# Redesigning a minibinder against an Archaeoglobales YcfA family protein

The binder covered a surface built from a helix, strands and loops of a YcfA family protein from Archaeoglobales, where exposed hydrophobic side chains lay among lysines and arginines. The structures and binding effects described here are model predictions, not experimental findings.

Target sequence: MSKTLKANKVRKALVKKGFKEKKSRHLKFTLHINGKKQRIWTVMSHSRKDIPIWLQKRMMKQLKFEAEEDFYNFVECPMSYEDYVSYLEKRGYL

Starting binder, 66 residues: SMQELVAILDELARQNNEVDGLYNQTGSRATLARLHSIEDEIDDLLDAMFEEAARVARERARRQHQ

Computed backbone of the complex, before any changes:
């Protein structure tokens, strides 16, 4: 992982892909499909700084990506909400 | 080390998912309390990880000024 990712860009991507944001000590994002909470979630800092590499790696794992390219496509869009749900279904995560 | 903290966080995340599933099935107050306890541990660990990253950054900057 060597790519710079701004926190706000990642927040926006998560919301667009069906994650609900819970604000507490940290930001927790939990995937919902048709209003139903799923067991896919991630966390990030309230900080507006770039997301550090250790956190990018952990977020990638929590979002069920094995390839860096898929994680970046999730963040940078072209991956849609429907593409992400299909990805998870094909791999048995739903 | 950060590697050790990440490993602990991964284990807590697995526990979180297991207990969350049990709560969804049972709705029990004890299971909810256990879930909240795990979530607090995760939050404590995340604070420690961000502190460790900040410490490393300060140490790197200090070395460059010696």
């Amino acid at each position: 992982m060597s790519k710079t990712l701004k926190a706000n860009k990642v927040r926006k991507a998560l919301v667009k892909k069906g994650f609900k944001e819970k604000k507490s000590r940290h930001l927790k994002f939990t995937l919902h499909i048709n209003g139903k909470k799923q067991r896919i979630w991630t966390v990030m800092s309230h900080s507006r700084k770039d997301i550090p590499i250790w956190l990018q790696k952990r977020m990638m794992k929590q979002l069920k990506f094995e390839a860096e390219e898929d994680f970046y496509n999730f963040v940078e869009c072209p991956m849609s909400y429907e593409d992400y749900v299909s990805y998870l279904e094909k791999r048995g995560y739903l | 080390s950060m590697q050790e903290l990440v490993a602990i966080l991964d284990e807590l995340a697995r526990q979180n998912n297991e207990v969350d599933g049990l709560y969804n099935q049972t709705g029990s107050r004890a299971t909810l309390a256990r879930l909240h306890s795990i979530e607090d541990e995760i939050d404590d660990l995340l604070d420690a990880m961000f502190e460790e990253a900040a410490r490393v950054a300060r140490e790197r900057a200090r070395r460059q000024h010696q």

The binder used two helices. From the first, Met2, Leu9 and Ala13 rested on the target's Trp54, Arg58 and Trp41, respectively. From the second, Leu46, Met49 and Phe50 covered a patch including the target's His26, Val43, Trp54 and Leu55. Binder aspartates formed salt bridges with the target's Arg25, Lys37 and Lys61.

## 1. Glu39Asp/Asp47Tyr/Met49Leu/Phe50Val

With Glu39Asp/Asp47Tyr/Met49Leu/Phe50Val, predicted binding fell far below that of the start. The mutant could not be placed reliably on the target. Asp47 had paired with the target's Arg25 and His26, and Phe50 had covered its Trp54 and Leu55. Losing both charge and bulk may have hurt, but the edits could not be judged separately.

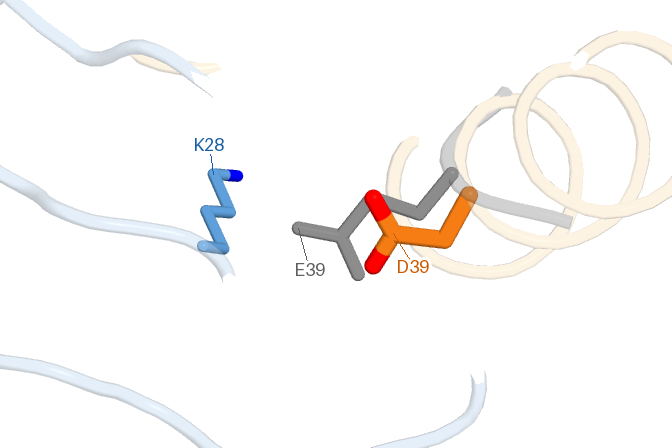
Glu39Asp near the target's Lys28, overlaid on the earlier pose, with the old side chain gray, the new one orange and target residues blue. Each close-up shows one of several predicted models, with close polar atoms joined by dashes; some don't hold up in repeat predictions, and the text doesn't count them.

## 2. Gly21Arg

For Gly21Arg, the predicted binding verdict was favorable. Glycine had only grazed the target's Arg39, whereas arginine lay against it, and the binder's Asp20 gained a salt bridge to that residue. Added packing apparently outweighed the like charges, and replacing glycine may also have steadied the first helix. This mutant became the running best.

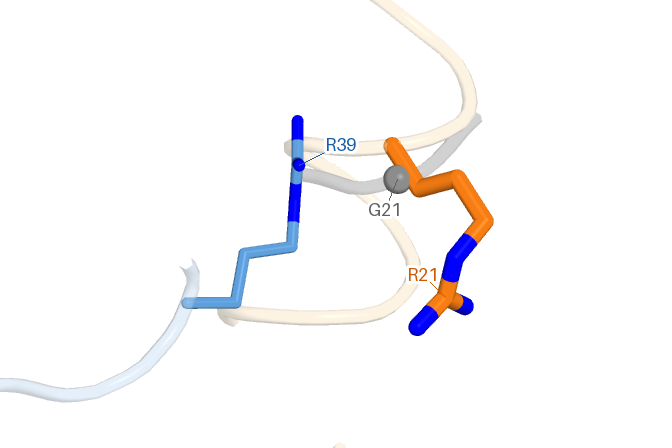
Gly21Arg beside the target's Arg39.

## 3. Ala13Ile/Asn24Tyr/Asp43Gln/Met49Trp

Ala13Ile/Asn24Tyr/Asp43Gln/Met49Trp against the target: strongly unfavorable in the prediction. No dependable binding arrangement emerged. Ala13 and Met49 had already touched the target's Trp41 and Trp54, so larger residues may have crowded them, while Asp43 had hydrogen-bonded to its His26. The edits were discarded.

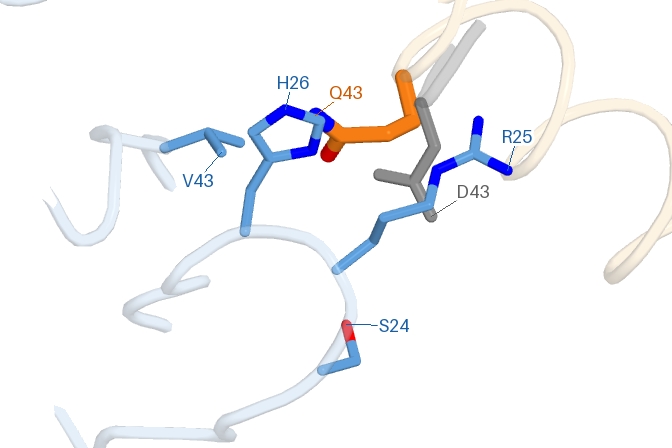
Asp43Gln overlaid on the earlier pose, with the target's Ser24, Arg25, His26 and Val43.

## 4. Leu9Glu/Asp40Gln/Asp43Thr/Phe50Gln

When Leu9Glu/Asp40Gln/Asp43Thr/Phe50Gln was made, predicted binding dropped steeply. The mutant's position on the target was uncertain. Polar groups replaced hydrophobic ones facing the target's Arg58 and Trp54, and acids beside its Arg25 disappeared. Any of these could have contributed, and none was kept.

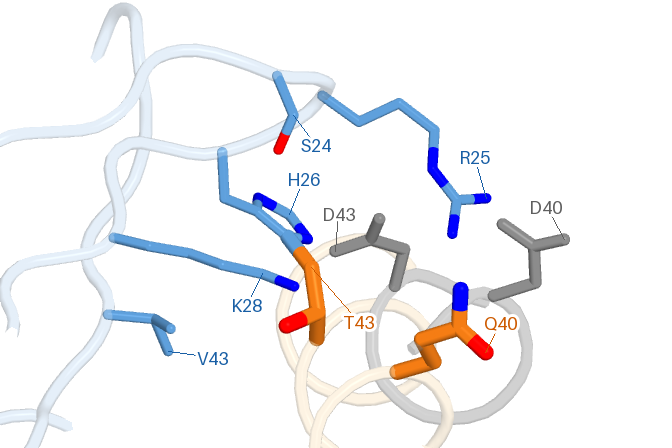
Asp43Thr and Asp40Gln with the target's Ser24, Arg25, His26, Lys28 and Val43.

## 5. Leu9Phe

Looking at Leu9Phe, the computed verdict was strongly favorable. Leucine had rested on the target's Arg58; phenylalanine also reached its Val43 and Gln62, and the binder's Ile42 now met the target's Trp41. The broad ring probably filled this space more completely. Phe9 joined Arg21 in the running best.

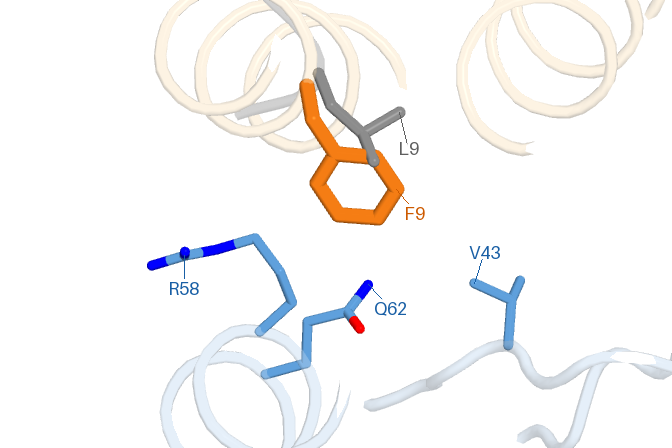
Leu9Phe among the target's Val43, Arg58 and Gln62.

## 6. Phe9Glu

Phe9Glu against the target: a large predicted loss. With the ring gone from the target's Val43, Arg58 and Gln62, no convincing complex formed in the model. An acid might seem a natural partner for arginine, but this site apparently needed nonpolar bulk, and burying a charge is costly. Phe9 stayed.

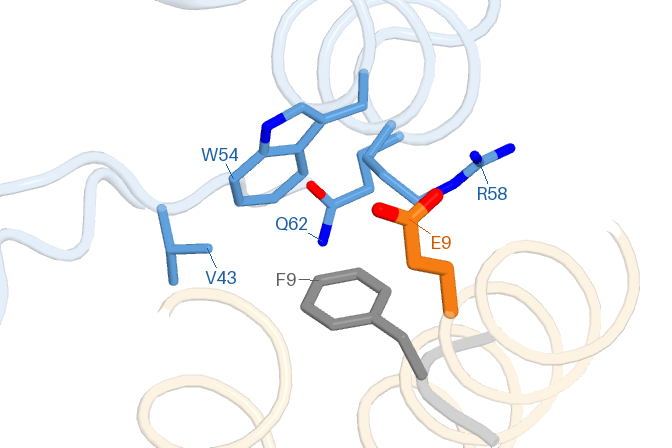
Phe9Glu overlaid on the earlier pose, with the target's Val43, Trp54, Arg58 and Gln62.

## 7. Asp44Lys

With Asp44Lys, predicted binding went down. Aspartate on the second helix had formed a salt bridge with the target's Arg25, which lysine hardly reached. The binder's Asn17 also lost its hold on the target's Arg39. Reversing the charge likely turned attraction into repulsion, and Asp44 was retained.

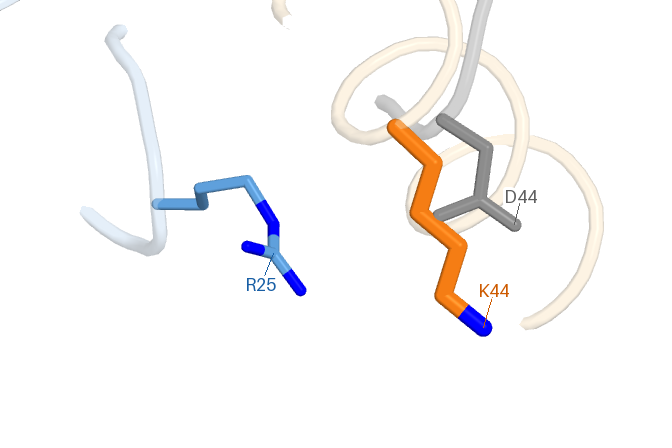
Asp44Lys next to the target's Arg25.

## 8. Met2Trp/Arg21Asn/Leu46Ser/Ala53Tyr

For Met2Trp/Arg21Asn/Leu46Ser/Ala53Tyr, the modelled verdict was very unfavorable. The mutant had no trustworthy placement. Serine may have left a cavity where Leu46 had met the target's His26, Val43 and Trp54, while the new rings may have crowded that tryptophan. With Arg21 also gone, the cause was unresolved, and the set was dropped.

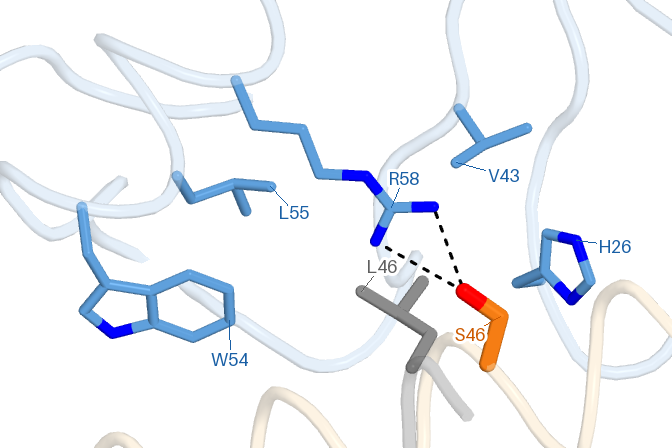
Leu46Ser facing the target's His26, Val43, Trp54, Leu55 and Arg58.

## 9. Glu39Asp

Glu39Asp against the target: essentially no predicted effect. The shorter acid kept the salt bridge to the target's Lys28 and added one to its Lys22, without clear benefit. This suggested that the other edits had driven the loss in the first mutant. The running best kept Glu39.

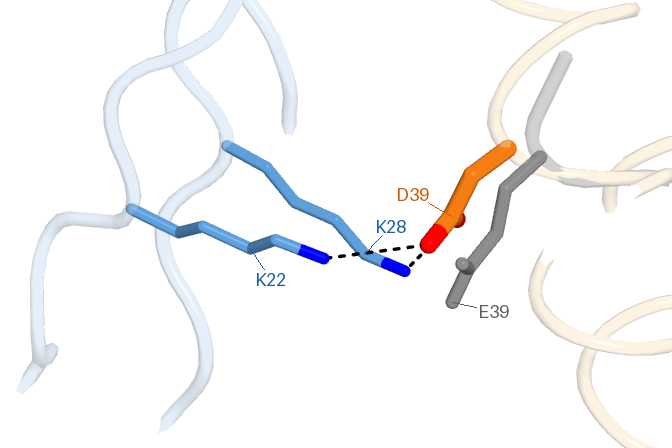
Glu39Asp with the target's Lys22 and Lys28.

## 10. Glu39Gln

When Glu39Gln was made, predicted binding declined. The salt bridge to the target's Lys28 gave way to a glancing contact, and the binder's Phe9 slipped off the target's Arg58. Glutamine is shaped like glutamate, so charge seemed to matter more here than length. The edit was set aside.

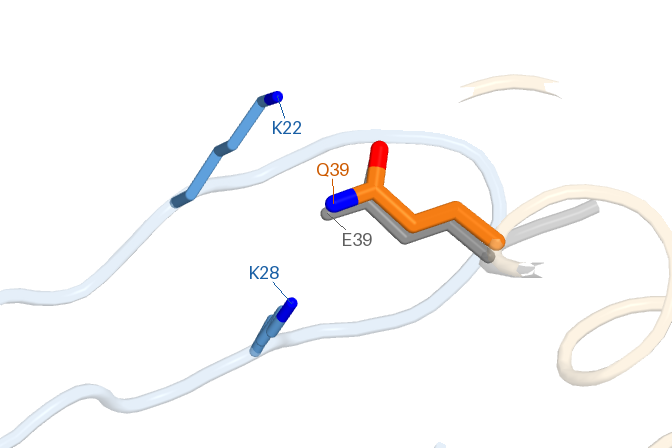
Glu39Gln with the target's Lys22 and Lys28.

## 11. Leu46Met

Looking at Leu46Met, the predicted verdict was neutral. Methionine still touched the target's His26 and Val43 but exchanged its Trp54 for Met44 and Leu55. A flexible hydrophobic residue of similar size apparently served equally well, and Leu46 remained.

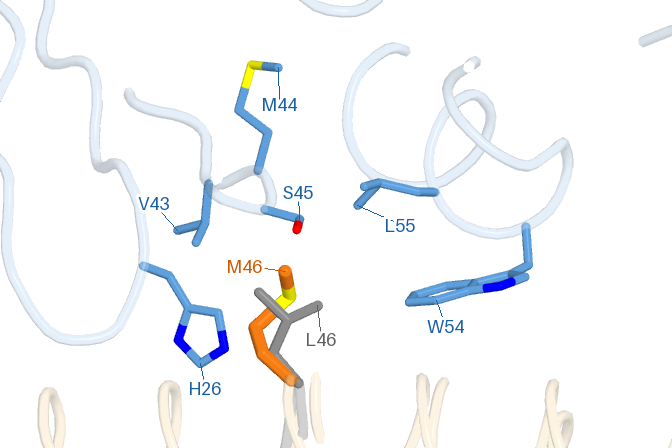
Leu46Met amid the target's His26, Val43, Met44, Ser45, Trp54 and Leu55.

## 12. Asp47Gly

Asp47Gly against the target: unfavorable in the model. Glycine gave up the salt bridge to the target's Arg25 and the hydrogen bond to its His26, and may have loosened the helix. New polar contacts from the binder's Glu39 and Asp43 did not compensate, so Asp47 stayed.

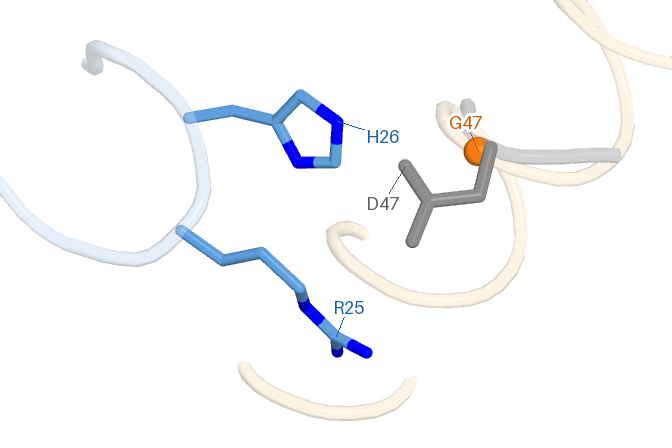
Asp47Gly beside the target's Arg25 and His26.

## 13. Phe9Arg/Asn17Asp/Asp20Ile/Asp44Ser

With Phe9Arg/Asn17Asp/Asp20Ile/Asp44Ser, expected binding fell sharply. No reliable complex was obtained. The edits put a positive charge by the target's Arg58, altered the hydrogen-bond partner of its Trp41, and removed acids paired with its Lys37, Arg39 and Arg25. Blame could not be divided, and all were discarded.

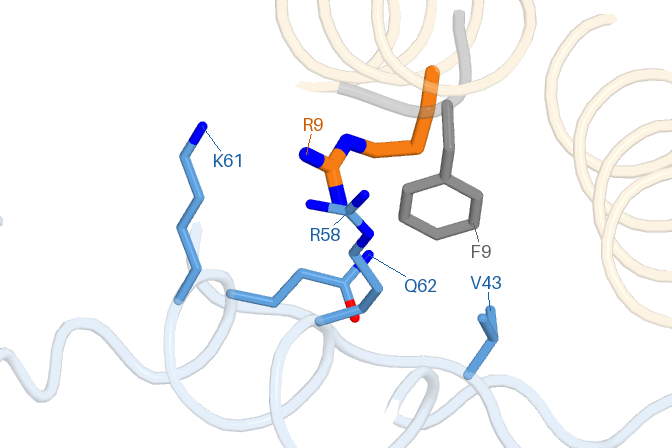
Phe9Arg with the target's Val43, Arg58, Lys61 and Gln62.

## 14. Ala13Ser/Asn16Lys/Arg21Ile/Asp43Asn

For Ala13Ser/Asn16Lys/Arg21Ile/Asp43Asn, the computed verdict was strongly unfavorable. Each new residue touched the same target residues as its predecessor, but Asn43 lacked the hydrogen bond to the target's His26, and the binder's Asn17 let go of the target's Arg39. These changes only partly explained so large a drop, and the running best stood.

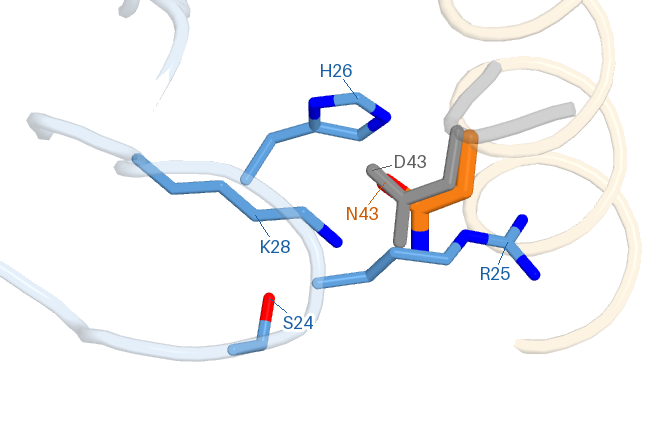
Asp43Asn with the target's Ser24, Arg25, His26 and Lys28.

## 15. Asn17Lys

Asn17Lys against the target: a steep predicted decline. Asparagine had hydrogen-bonded to the target's Trp41 and the backbone of its Arg39. Lysine merely leaned on that arginine, which also lost its salt bridge with the binder's Asp20. A short, neutral amide apparently suited this spot far better than a long cation, and Asn17 was kept.

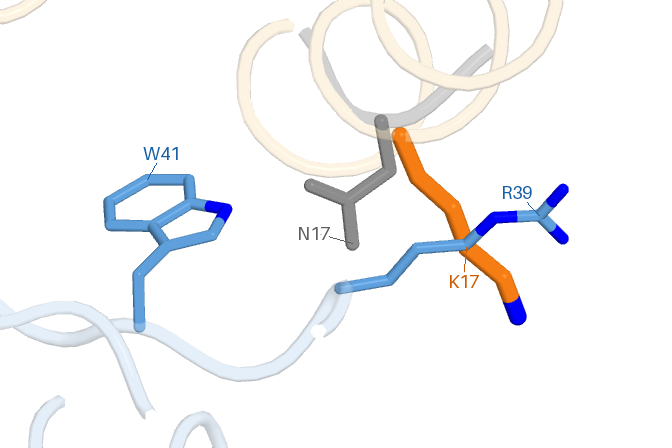
Asn17Lys beside the target's Arg39 and Trp41.

## 16. Asn16Phe/Thr31Ile/Leu46Phe/Phe50Ile

When Asn16Phe/Thr31Ile/Leu46Phe/Phe50Ile was made, predicted binding went up. Phe16 kept the contact with the target's Trp41 and reached its Lys28. Phe46 retained leucine's partners and extended to the target's Met44, Ser45 and Leu55, while the smaller Ile50 touched only its Trp54. Position 31 made no lasting contact either way, and the binder's Phe9 shifted from the target's Val43 and Arg58 toward Trp41.

Moving the ring from position 50 to 46 may have improved the fit, but no single edit could be credited. All four entered the running best.

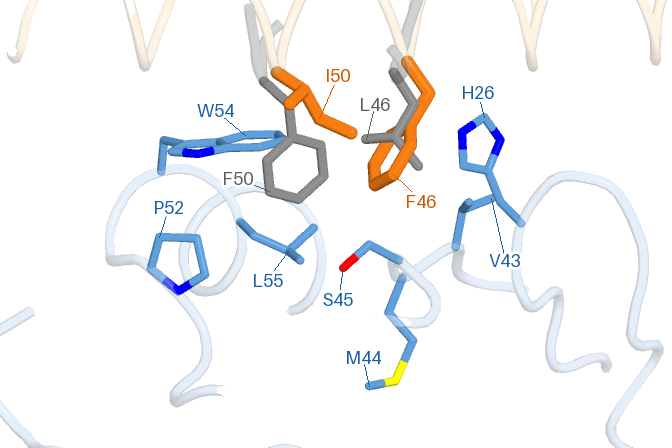
Leu46Phe and Phe50Ile with the target's His26, Val43, Met44, Ser45, Pro52, Trp54 and Leu55.

## 17. Phe46Tyr

Looking at Phe46Tyr, the predicted verdict was unfavorable. Tyrosine kept the ring's contacts and added a hydrogen bond to the backbone of the target's Ser45, but the binder's Asp43 lost its bond to the target's His26. Accommodating the hydroxyl may have cost more than it returned. Phe46 remained.

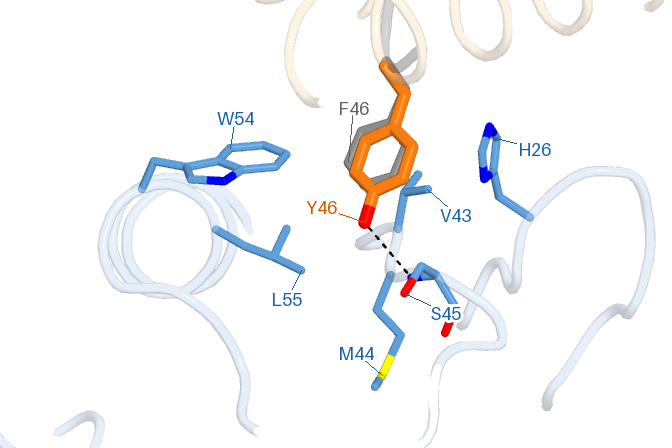
Phe46Tyr amid the target's His26, Val43, Met44, Ser45, Trp54 and Leu55.

## 18. Asn24Asp

Asn24Asp against the target: little predicted change. Asparagine had brushed the target's Lys37 and Arg39, and aspartate formed salt bridges with both. The binder's Asp20 already paired with these residues, perhaps leaving little to gain. The edit was not adopted.

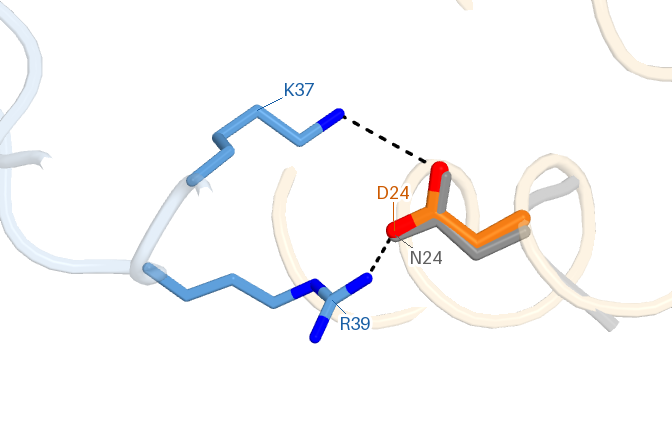
Asn24Asp near the target's Lys37 and Arg39.

## The best design

The best design was mutant 16, carrying Leu9Phe/Asn16Phe/Gly21Arg/Thr31Ile/Leu46Phe/Phe50Ile. It was predicted to bind far better than the start, with a confidently modelled interface.

Final sequence: SMQELVAIFDELARQFNEVDRLYNQTGSRAILARLHSIEDEIDDLFDAMIEEAARVARERARRQHQ

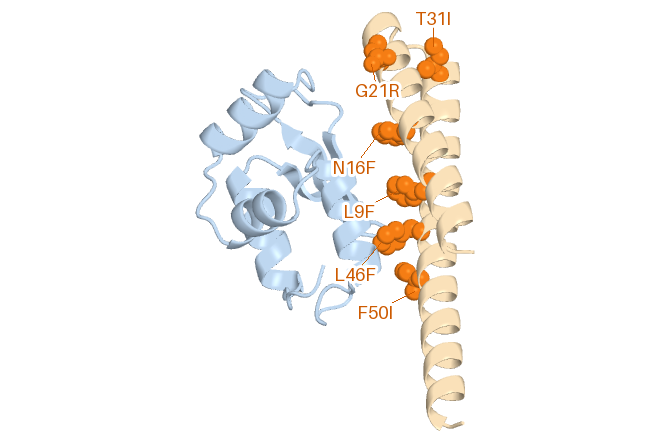
The whole final complex, with the target pale blue, the binder pale orange and side chains that differ from the start as orange spheres.

## What this target wants from a binder

The predictions favored a hydrophobic center. Phenylalanine at binder position 9, finally against the target's Trp41 and Gln62, gave the largest gain from a single edit. Position 46 suited nonpolar bulk over the target's His26, Val43 and Leu55: leucine and methionine were comparable, and phenylalanine was favored as part of a set with Phe16, Ile31 and Ile50. The binder's Met2, Met49, Ile50 and Ala53 surrounded the target's Trp54.

Around that center, the predictions favored acids facing the target's basic residues: binder Asp44 and Asp47 at Arg25, and either acid at position 39 near Lys28. On the first helix they preferred the hydrogen-bonding amide of Asn17, and arginine over glycine at position 21.

They argued against burying a charge at binder position 9, placing lysine at 17 or 44, removing the acid at 39 or 47, and adding a hydroxyl to the ring at 46. Extra salt bridges or hydrogen bonds did not by themselves improve predicted binding.